Mutational analysis of a minibinder against a DsbD N-terminal domain-containing protein

The target was the thiol:disulfide interchange protein DsbD N-terminal domain-containing protein from a Saprospirales bacterium.

Target sequence: MIIQSIYTVLLVLTGINLSTTDTIPDPIKWSFTVEKVSDLEYVLVATADIKKDWYLYSQYNTNEGPVPTSFTFSKSPTILMLQNVKEEGKVIEKHDKLFEMVISKYKSKVVFRQKYKSTNNTANITGYVTYMACNELRCLPPKDLEFNVSL

Starting minibinder sequence: MRREMEEFIKRSDPLAAIYIAVRYRLRKKFEEEGIPVTEEELEDAVLEALIPHFRRLKAKDEAANQ

Predicted starting complex, target first:
Amino acid sequence: MIIQSIYTVLLVLTGINLSTTDTIPDPIKWSFTVEKVSDLEYVLVATADIKKDWYLYSQYNTNEGPVPTSFTFSKSPTILMLQNVKEEGKVIEKHDKLFEMVISKYKSKVVFRQKYKSTNNTANITGYVTYMACNELRCLPPKDLEFNVSL
Amino acid sequence: MRREMEEFIKRSDPLAAIYIAVRYRLRKKFEEEGIPVTEEELEDAVLEALIPHFRRLKAKDEAANQ
Repeated sequence: MIIQSIYTVLLVLTGINLSTTDTIPDPIKWSFTVEKVSDLEYVLVATADIKKDWYLYSQYNTNEGPVPTSFTFSKSPTILMLQNVKEEGKVIEKHDKLFEMVISKYKSKVVFRQKYKSTNNTANITGYVTYMACNELRCLPPKDLEFNVSL
Repeated sequence: MRREMEEFIKRSDPLAAIYIAVRYRLRKKFEEEGIPVTEEELEDAVLEALIPHFRRLKAKDEAANQ
């Protein structure tokens, strides 16, 4: 009975939902690295490479348009976040056709930097980035991409 | 109004984009608050939140067709 139920679900997915499970590949390629700044002090460097004709949205947009990029860090008793996540890139701030409002966004590339301290000599940092990608015609559902990185 | 709004979403790129963003925000809110919702209940909440956007975009669309 259990095997038959699993088999039935697979047939439905492969037979009926093939076209509904076809998705546009994620146009955002993320890279995560850690740099040591000084004793016990580190920087998470999150780089978004953005496919031609697509956009990624600044952290500093309101919640009335696209989902802004945001970082959520796992709690750790030995990790202290210093300041906010910084954005580095050529921001485009203008009226957006899809959202019909002024939006701050990036194309091609943007880098996010978060300073932190570690009291136990480990540089490891874990969390996820939430982001939304759109082109001129449509948006993809927002994603939460987990990261677990160290030196 | 609901039925009219649902049809407008299908043909309005701006409203469709707002719909995707609003749906994500509401789903996250329900999850964070521990409120279980069915997909139908989520959809109802999303469509309710879209009403101001729909009214604004419909009025803009009608003005553009003068």

All structures and mutational effects described here came from modelling and interface scoring, and none was measured experimentally.

The binder mutation K60N reduced predicted binding relative to its parent, the starting design. K60, in helix 3, had rested against target E100 and formed a salt bridge with it, whereas the shorter, neutral asparagine made no persistent contact. The binder also shifted, separating its A17 from target L98 and its I20 from target C139. The charge pair probably helped to hold the binder in position, and K60 was retained.

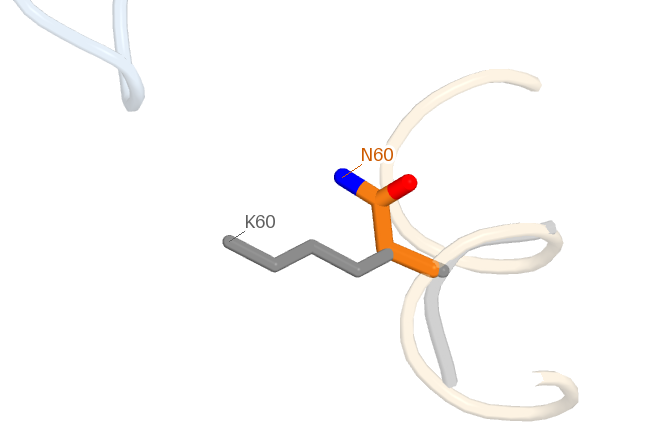
K60N, with the old binder superimposed on the new pose, the old side chain gray and the new one orange; target residues, blue in close-ups, are too distant to be drawn here. The close-ups each come from a single predicted structure, whose polar contacts are dashed; the discussion ignores those that don't recur across predictions.

A17Y, in helix 2 of the binder, caused a large predicted loss. The alanine had been seated against target L98 and F99, but the tyrosine mutant could not be placed reliably on the target. A methyl group lets a helix approach a hydrophobic surface closely, and there was probably too little room for an aromatic ring.

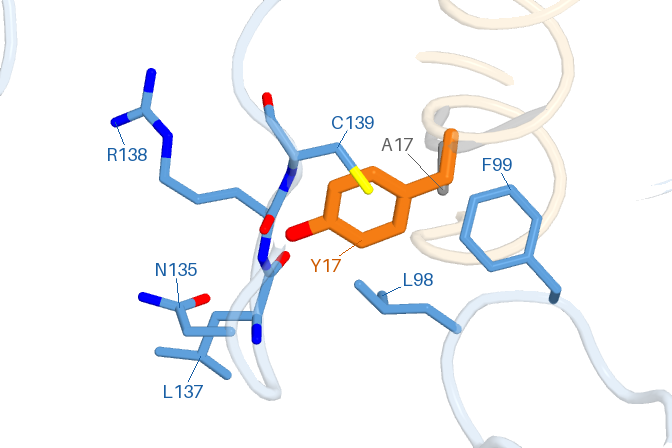
A17Y superimposed on the parent's pose, near target L98, F99, L137 and C139.

The double mutant I18T/H53F was inferior to the parent by the score. In helix 2, binder I18 had packed against target F99, while threonine only grazed L98 and F99. In helix 3, binder H53 had made marginal contact with target E64, and phenylalanine instead lay against E100 in a shifted pose. Poorer hydrophobic coverage of F99 was a plausible cause, although the two mutations were not separated.

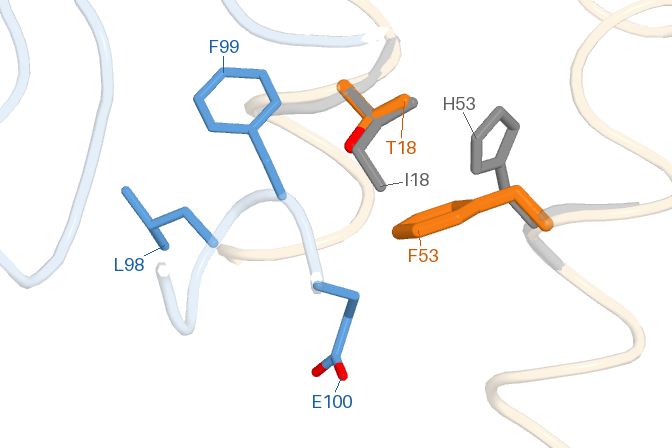
I18T and H53F near target L98, F99 and E100, with the old binder superimposed on the new pose.

With I20F and R56Y together, predicted binding was much weaker. Binder I20, in helix 2, had contacted the sulfur-containing target residues M132 and C139, and binder R56, in helix 3, had only just reached target E100. The mutant had no well-defined binding mode. Phenylalanine may have crowded the surface around M132, but the loss of a positive charge near E100 could also have contributed.

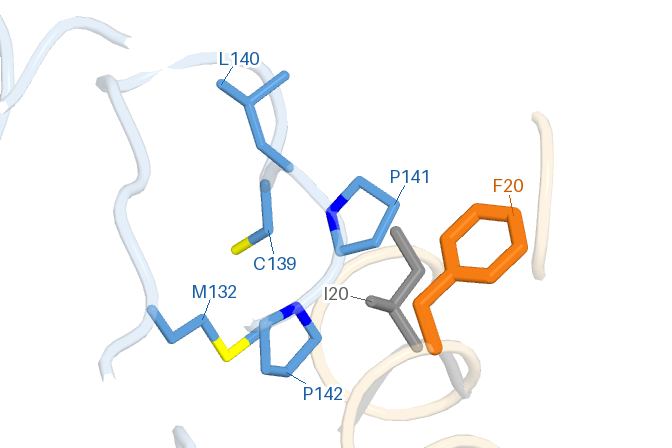
I20F superimposed on the parent's pose, near target M132, C139, L140, P141 and P142.

D13N, in helix 2, improved predicted binding. The binder's aspartate had skirted target L98 and L137, whereas asparagine settled against L137 as the pose shifted. The two side chains are similar in size, so the gain may have come from removing a negative charge beside two leucines, where it would be costly to shield from water. This mutant became the parent.

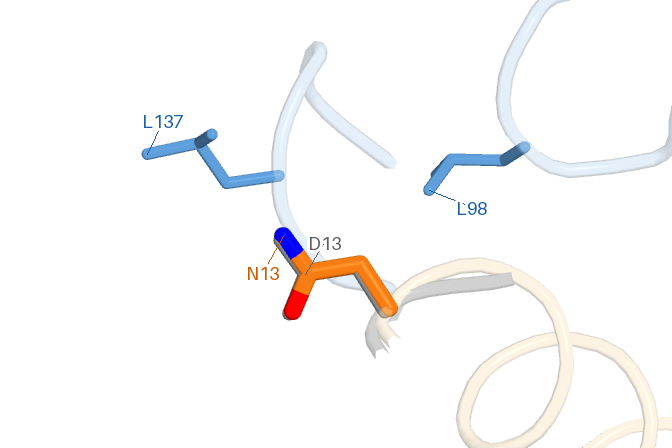
D13N beside target L98 and L137, with the old binder superimposed on the new pose.

Combining R2M with Y24I produced a large predicted loss against the new parent. Binder R2, in helix 1, had no lasting contact with the target. Binder Y24, in helix 2, had lain across target V67, T130 and P142 and formed a hydrogen bond with D144. No dependable complex was obtained for the mutant. Isoleucine has neither the broad ring nor the hydroxyl of tyrosine, which made Y24I the likelier cause, though it was not tested alone.

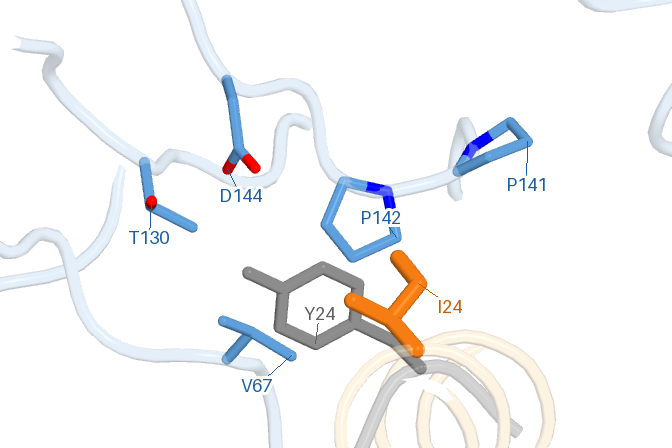
Y24I superimposed on the parent's pose, near target V67, T130, P142 and D144.

The N13P/R56F mutant was far inferior by the score. Proline at binder position 13 exchanged the packing on target L137 for glancing contacts with L98 and L137. Binder R56 formed a salt bridge with target E100 in this parent, and phenylalanine, which cannot pair with a carboxylate, scarcely reached that residue. Each mutation thus removed an interaction, and this comparison alone could not apportion the loss.

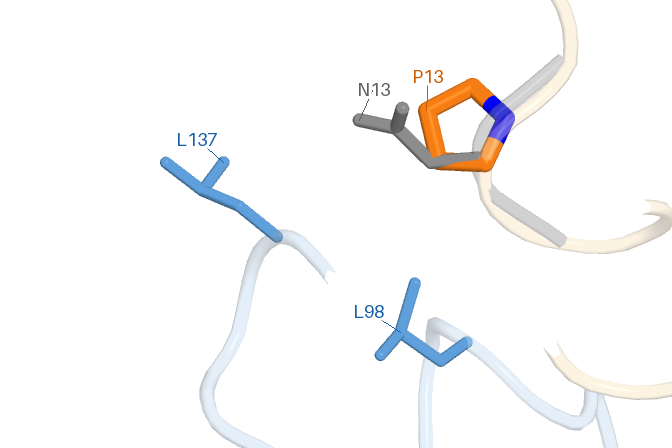
N13P beside target L98 and L137.

R25G greatly reduced predicted binding. From helix 2, binder R25 had donated hydrogen bonds to the backbone of target N63, G65 and P66 while lying against N63 and V67. With glycine, the binder's placement became uncertain. An arginine side chain can engage several backbone carbonyls of a loop at once, so its removal probably cost the binder an anchor. Glycine may also have loosened the helix.

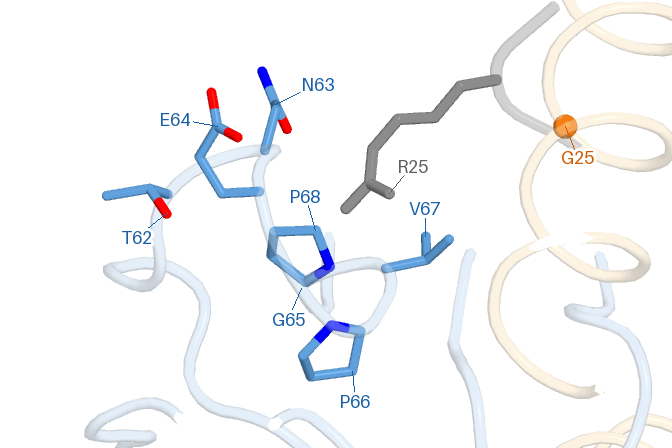
R25G superimposed on the parent's pose, beside target residues T62 to P68.

A leucine at the same position, R25L, also gave a large predicted loss. Again, no reliable pose was found. Leucine favors helices and offers hydrophobic surface, but its side chain cannot form the hydrogen bonds that arginine made to the target loop. The loss of arginine's reach and polar end therefore explained both mutants better than helix flexibility did.

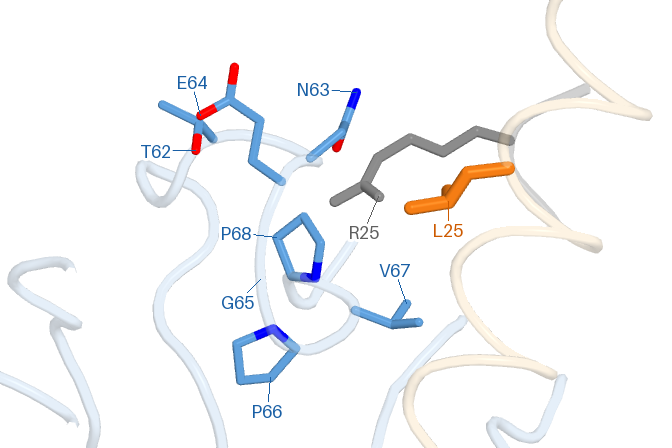
R25L beside target residues T62 to P68.

When I9A was paired with N13P, predicted binding was essentially unchanged, and the parent was kept. Binder I9, in helix 1, had made no stable target contact, and alanine only brushed target L13. Binder P13 again lay loosely beside target L98 and L137. Tolerance of proline here pointed to R56F as the main liability in N13P/R56F, unless I9A had a compensating effect.

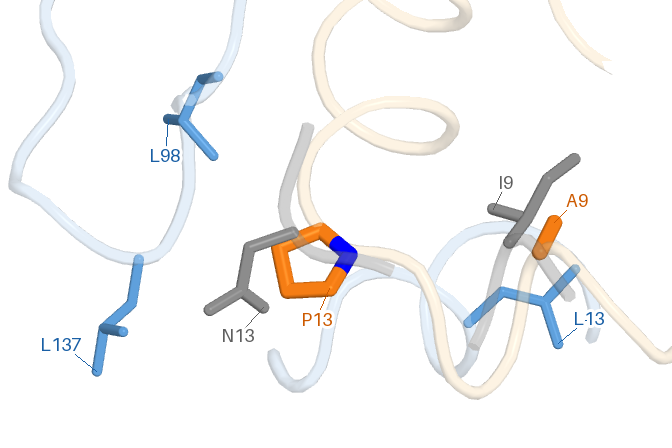
N13P and I9A, with target L13, L98 and L137.

Predicted binding was much weaker for N13T/R25K. Threonine at binder position 13 packed against target L98 as well as L137. Lysine at binder position 25 preserved the packing on target N63 and V67 and the hydrogen bonds to the N63 and G65 backbone, but the bond to P66 was lost and the pose moved. In view of the other R25 mutants, positive charge alone seemed a poor substitute for arginine's branched hydrogen-bonding group, although an effect of N13T could not be excluded.

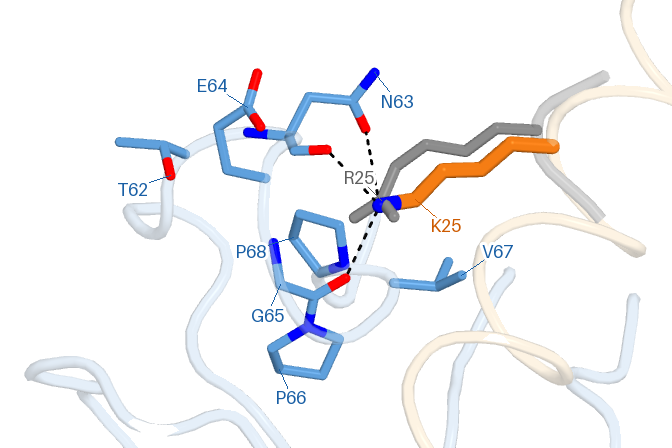
R25K beside target residues T62 to P68.

I9L gave no appreciable predicted gain or loss and was not carried forward. Neither isoleucine nor leucine at this helix 1 position engaged the target consistently, as suited a conservative exchange outside the main interface.

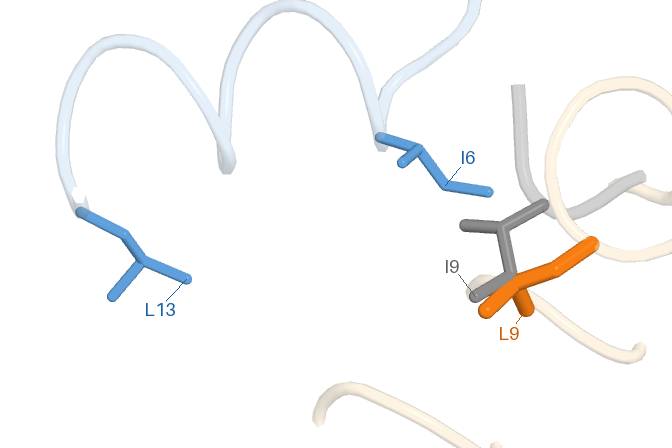
I9L, with target I6 and L13.

The charge reversals K10D and E43R together greatly reduced predicted binding. Neither binder K10, in helix 1, nor binder E43, in helix 3, had held a target contact. In the mutant, D10 only grazed target I16, and R43 remained unengaged. Binder N13 even gained a hydrogen bond to the backbone of target L137, and binder A17 gained contact with target C139. The contacts did not explain the loss.

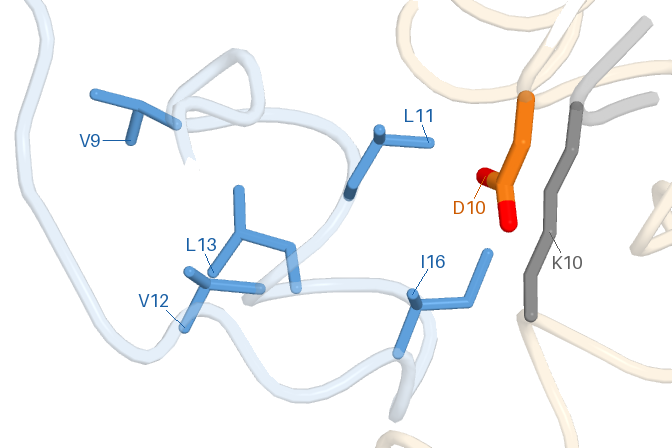
K10D, with target V9, L11, V12, L13 and I16.

R2M combined with R56Q was inferior to the parent by the score. Binder position 2 stayed out of the interface, while glutamine at position 56 gave up the salt bridge to target E100 and found no other partner. The pose shifted, and a new hydrogen bond from binder N13 to the backbone of target L137 evidently did not compensate. Like N13P/R56F, this mutant suggested a need for positive charge at position 56 without isolating it.

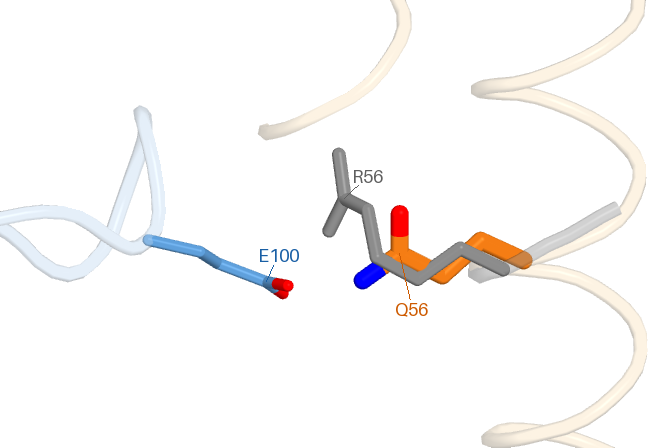
R56Q beside target E100.

P14G with K60R left predicted binding about the same, and neither mutation was adopted. Binder P14, in helix 2, had rested on target L98, which glycine hardly contacted. Arginine at binder position 60 maintained the salt bridge to target E100 and added packing against it, and binder A17 gained contact with target C139. Either basic residue appeared acceptable at position 60, although opposing effects of the two mutations might have cancelled.

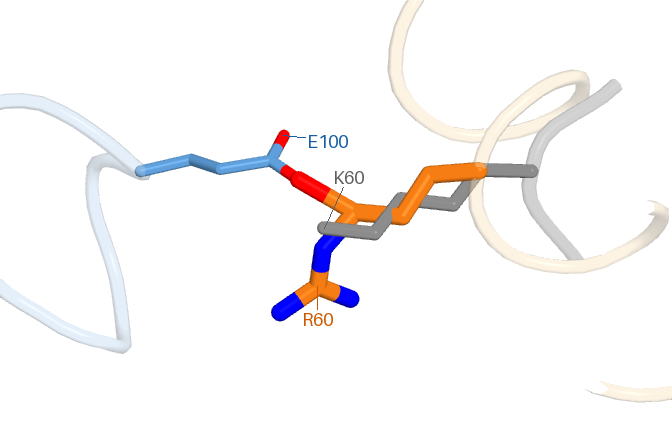
K60R beside target E100.

The P14N/I20T mutant showed a predicted gain. Asparagine at binder position 14 kept the packing on target L98 and added hydrogen bonds to the backbone of K97 and L98, which proline cannot donate. The smaller threonine at binder position 20 remained against target M132 but no longer packed on C139. The new hydrogen bonds offered the most evident explanation, but neither mutation was tested singly. Both were carried forward with D13N as the new parent.

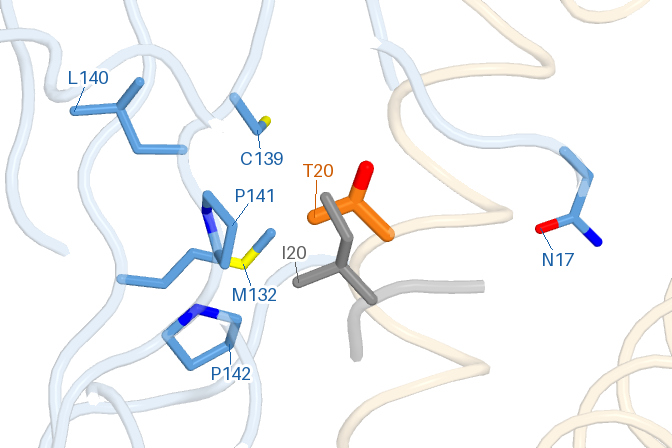
I20T near target M132, C139, L140, P141 and P142.

Against this parent, E43D/L57H, both in helix 3, had much weaker predicted binding. Binder position 43, previously unengaged, now met target T14, and position 57 moved from a marginal contact with target E100 to packing on L98. In the shifted pose, binder I9 reached target V9, and binder N14 packed against and hydrogen-bonded to target D96. However, N14 lost its bonds to the backbone of target K97 and L98, and binder A17 left L98. The added contacts apparently did not make up for this disruption of helix 2 at the interface.

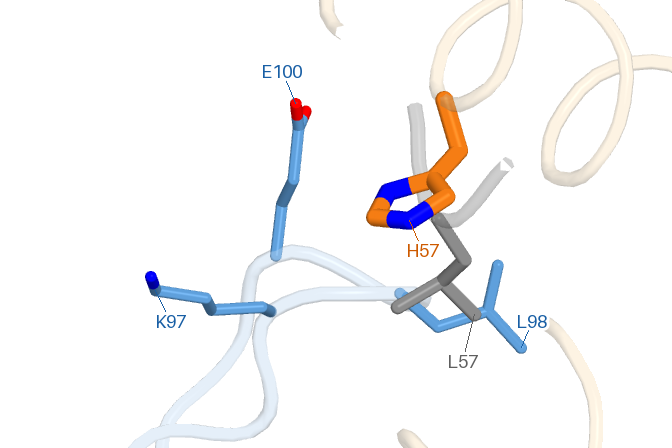
L57H beside target K97, L98 and E100.

I9L with V46T was comparable to the parent by the score and was not retained. Binder positions 9, in helix 1, and 46, in helix 3, had no sustained target contact before or after mutation, consistent with the lack of effect.

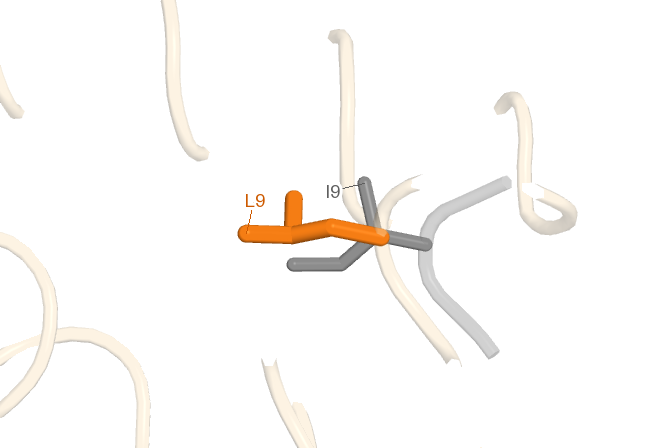
I9L, with no target residue near enough to be drawn.

The best design overall carried D13N, P14N and I20T. It was far superior to the starting design by the score, and its interface was predicted with confidence.

Final sequence: MRREMEEFIKRSNNLAAIYTAVRYRLRKKFEEEGIPVTEEELEDAVLEALIPHFRRLKAKDEAANQ

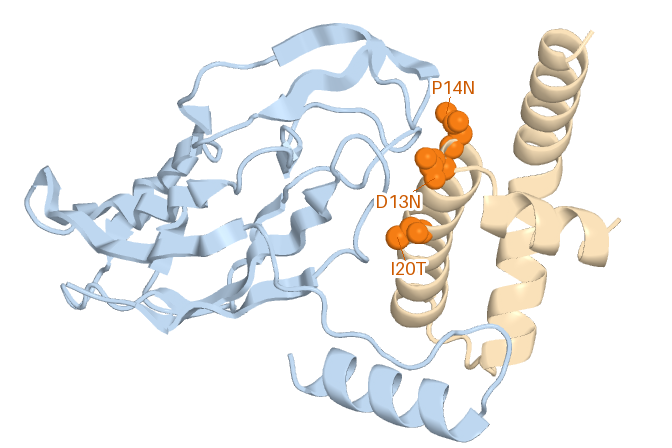
The whole final complex, with the target pale blue, the binder pale orange and the side chains changed by D13N, P14N and I20T as orange spheres.

Taken together, the predictions favored a binder that used helix 2 to cover the target's hydrophobic residues and to hydrogen-bond with the backbone of its loops. At one end of this helix, they favored neutral asparagine over aspartate at position 13, beside target L137, and an asparagine at position 14 that could bond to the backbone of target K97 and L98. In the middle, the preferred arrangement had a small residue at position 17 against target L98 and F99, a hydrophobic one at position 18 against F99, and compact residues, threonine and alanine, at positions 20 and 21 against M132. Further along, binder Y24 supplied a ring for target V67, T130 and P142 and a hydroxyl for D144, which also paired with binder K28. Position 25 called for arginine to engage the target loop around N63 and G65.

On helix 3, the predictions favored positive side chains at positions 56 and 60, both paired with target E100. They argued against bulk at binder position 17, replacement of R25 and loss of the charge at position 60. Less directly, through double mutants, they also argued against threonine at position 18, an aromatic ring at position 20, removal of Y24 and a neutral residue at position 56. Exchanges at binder positions 9 and 46 offered no predicted benefit, and both pairs involving position 43 were strongly disfavored, so neither a position outside the interface nor a newly formed contact was a guarantee against a predicted loss.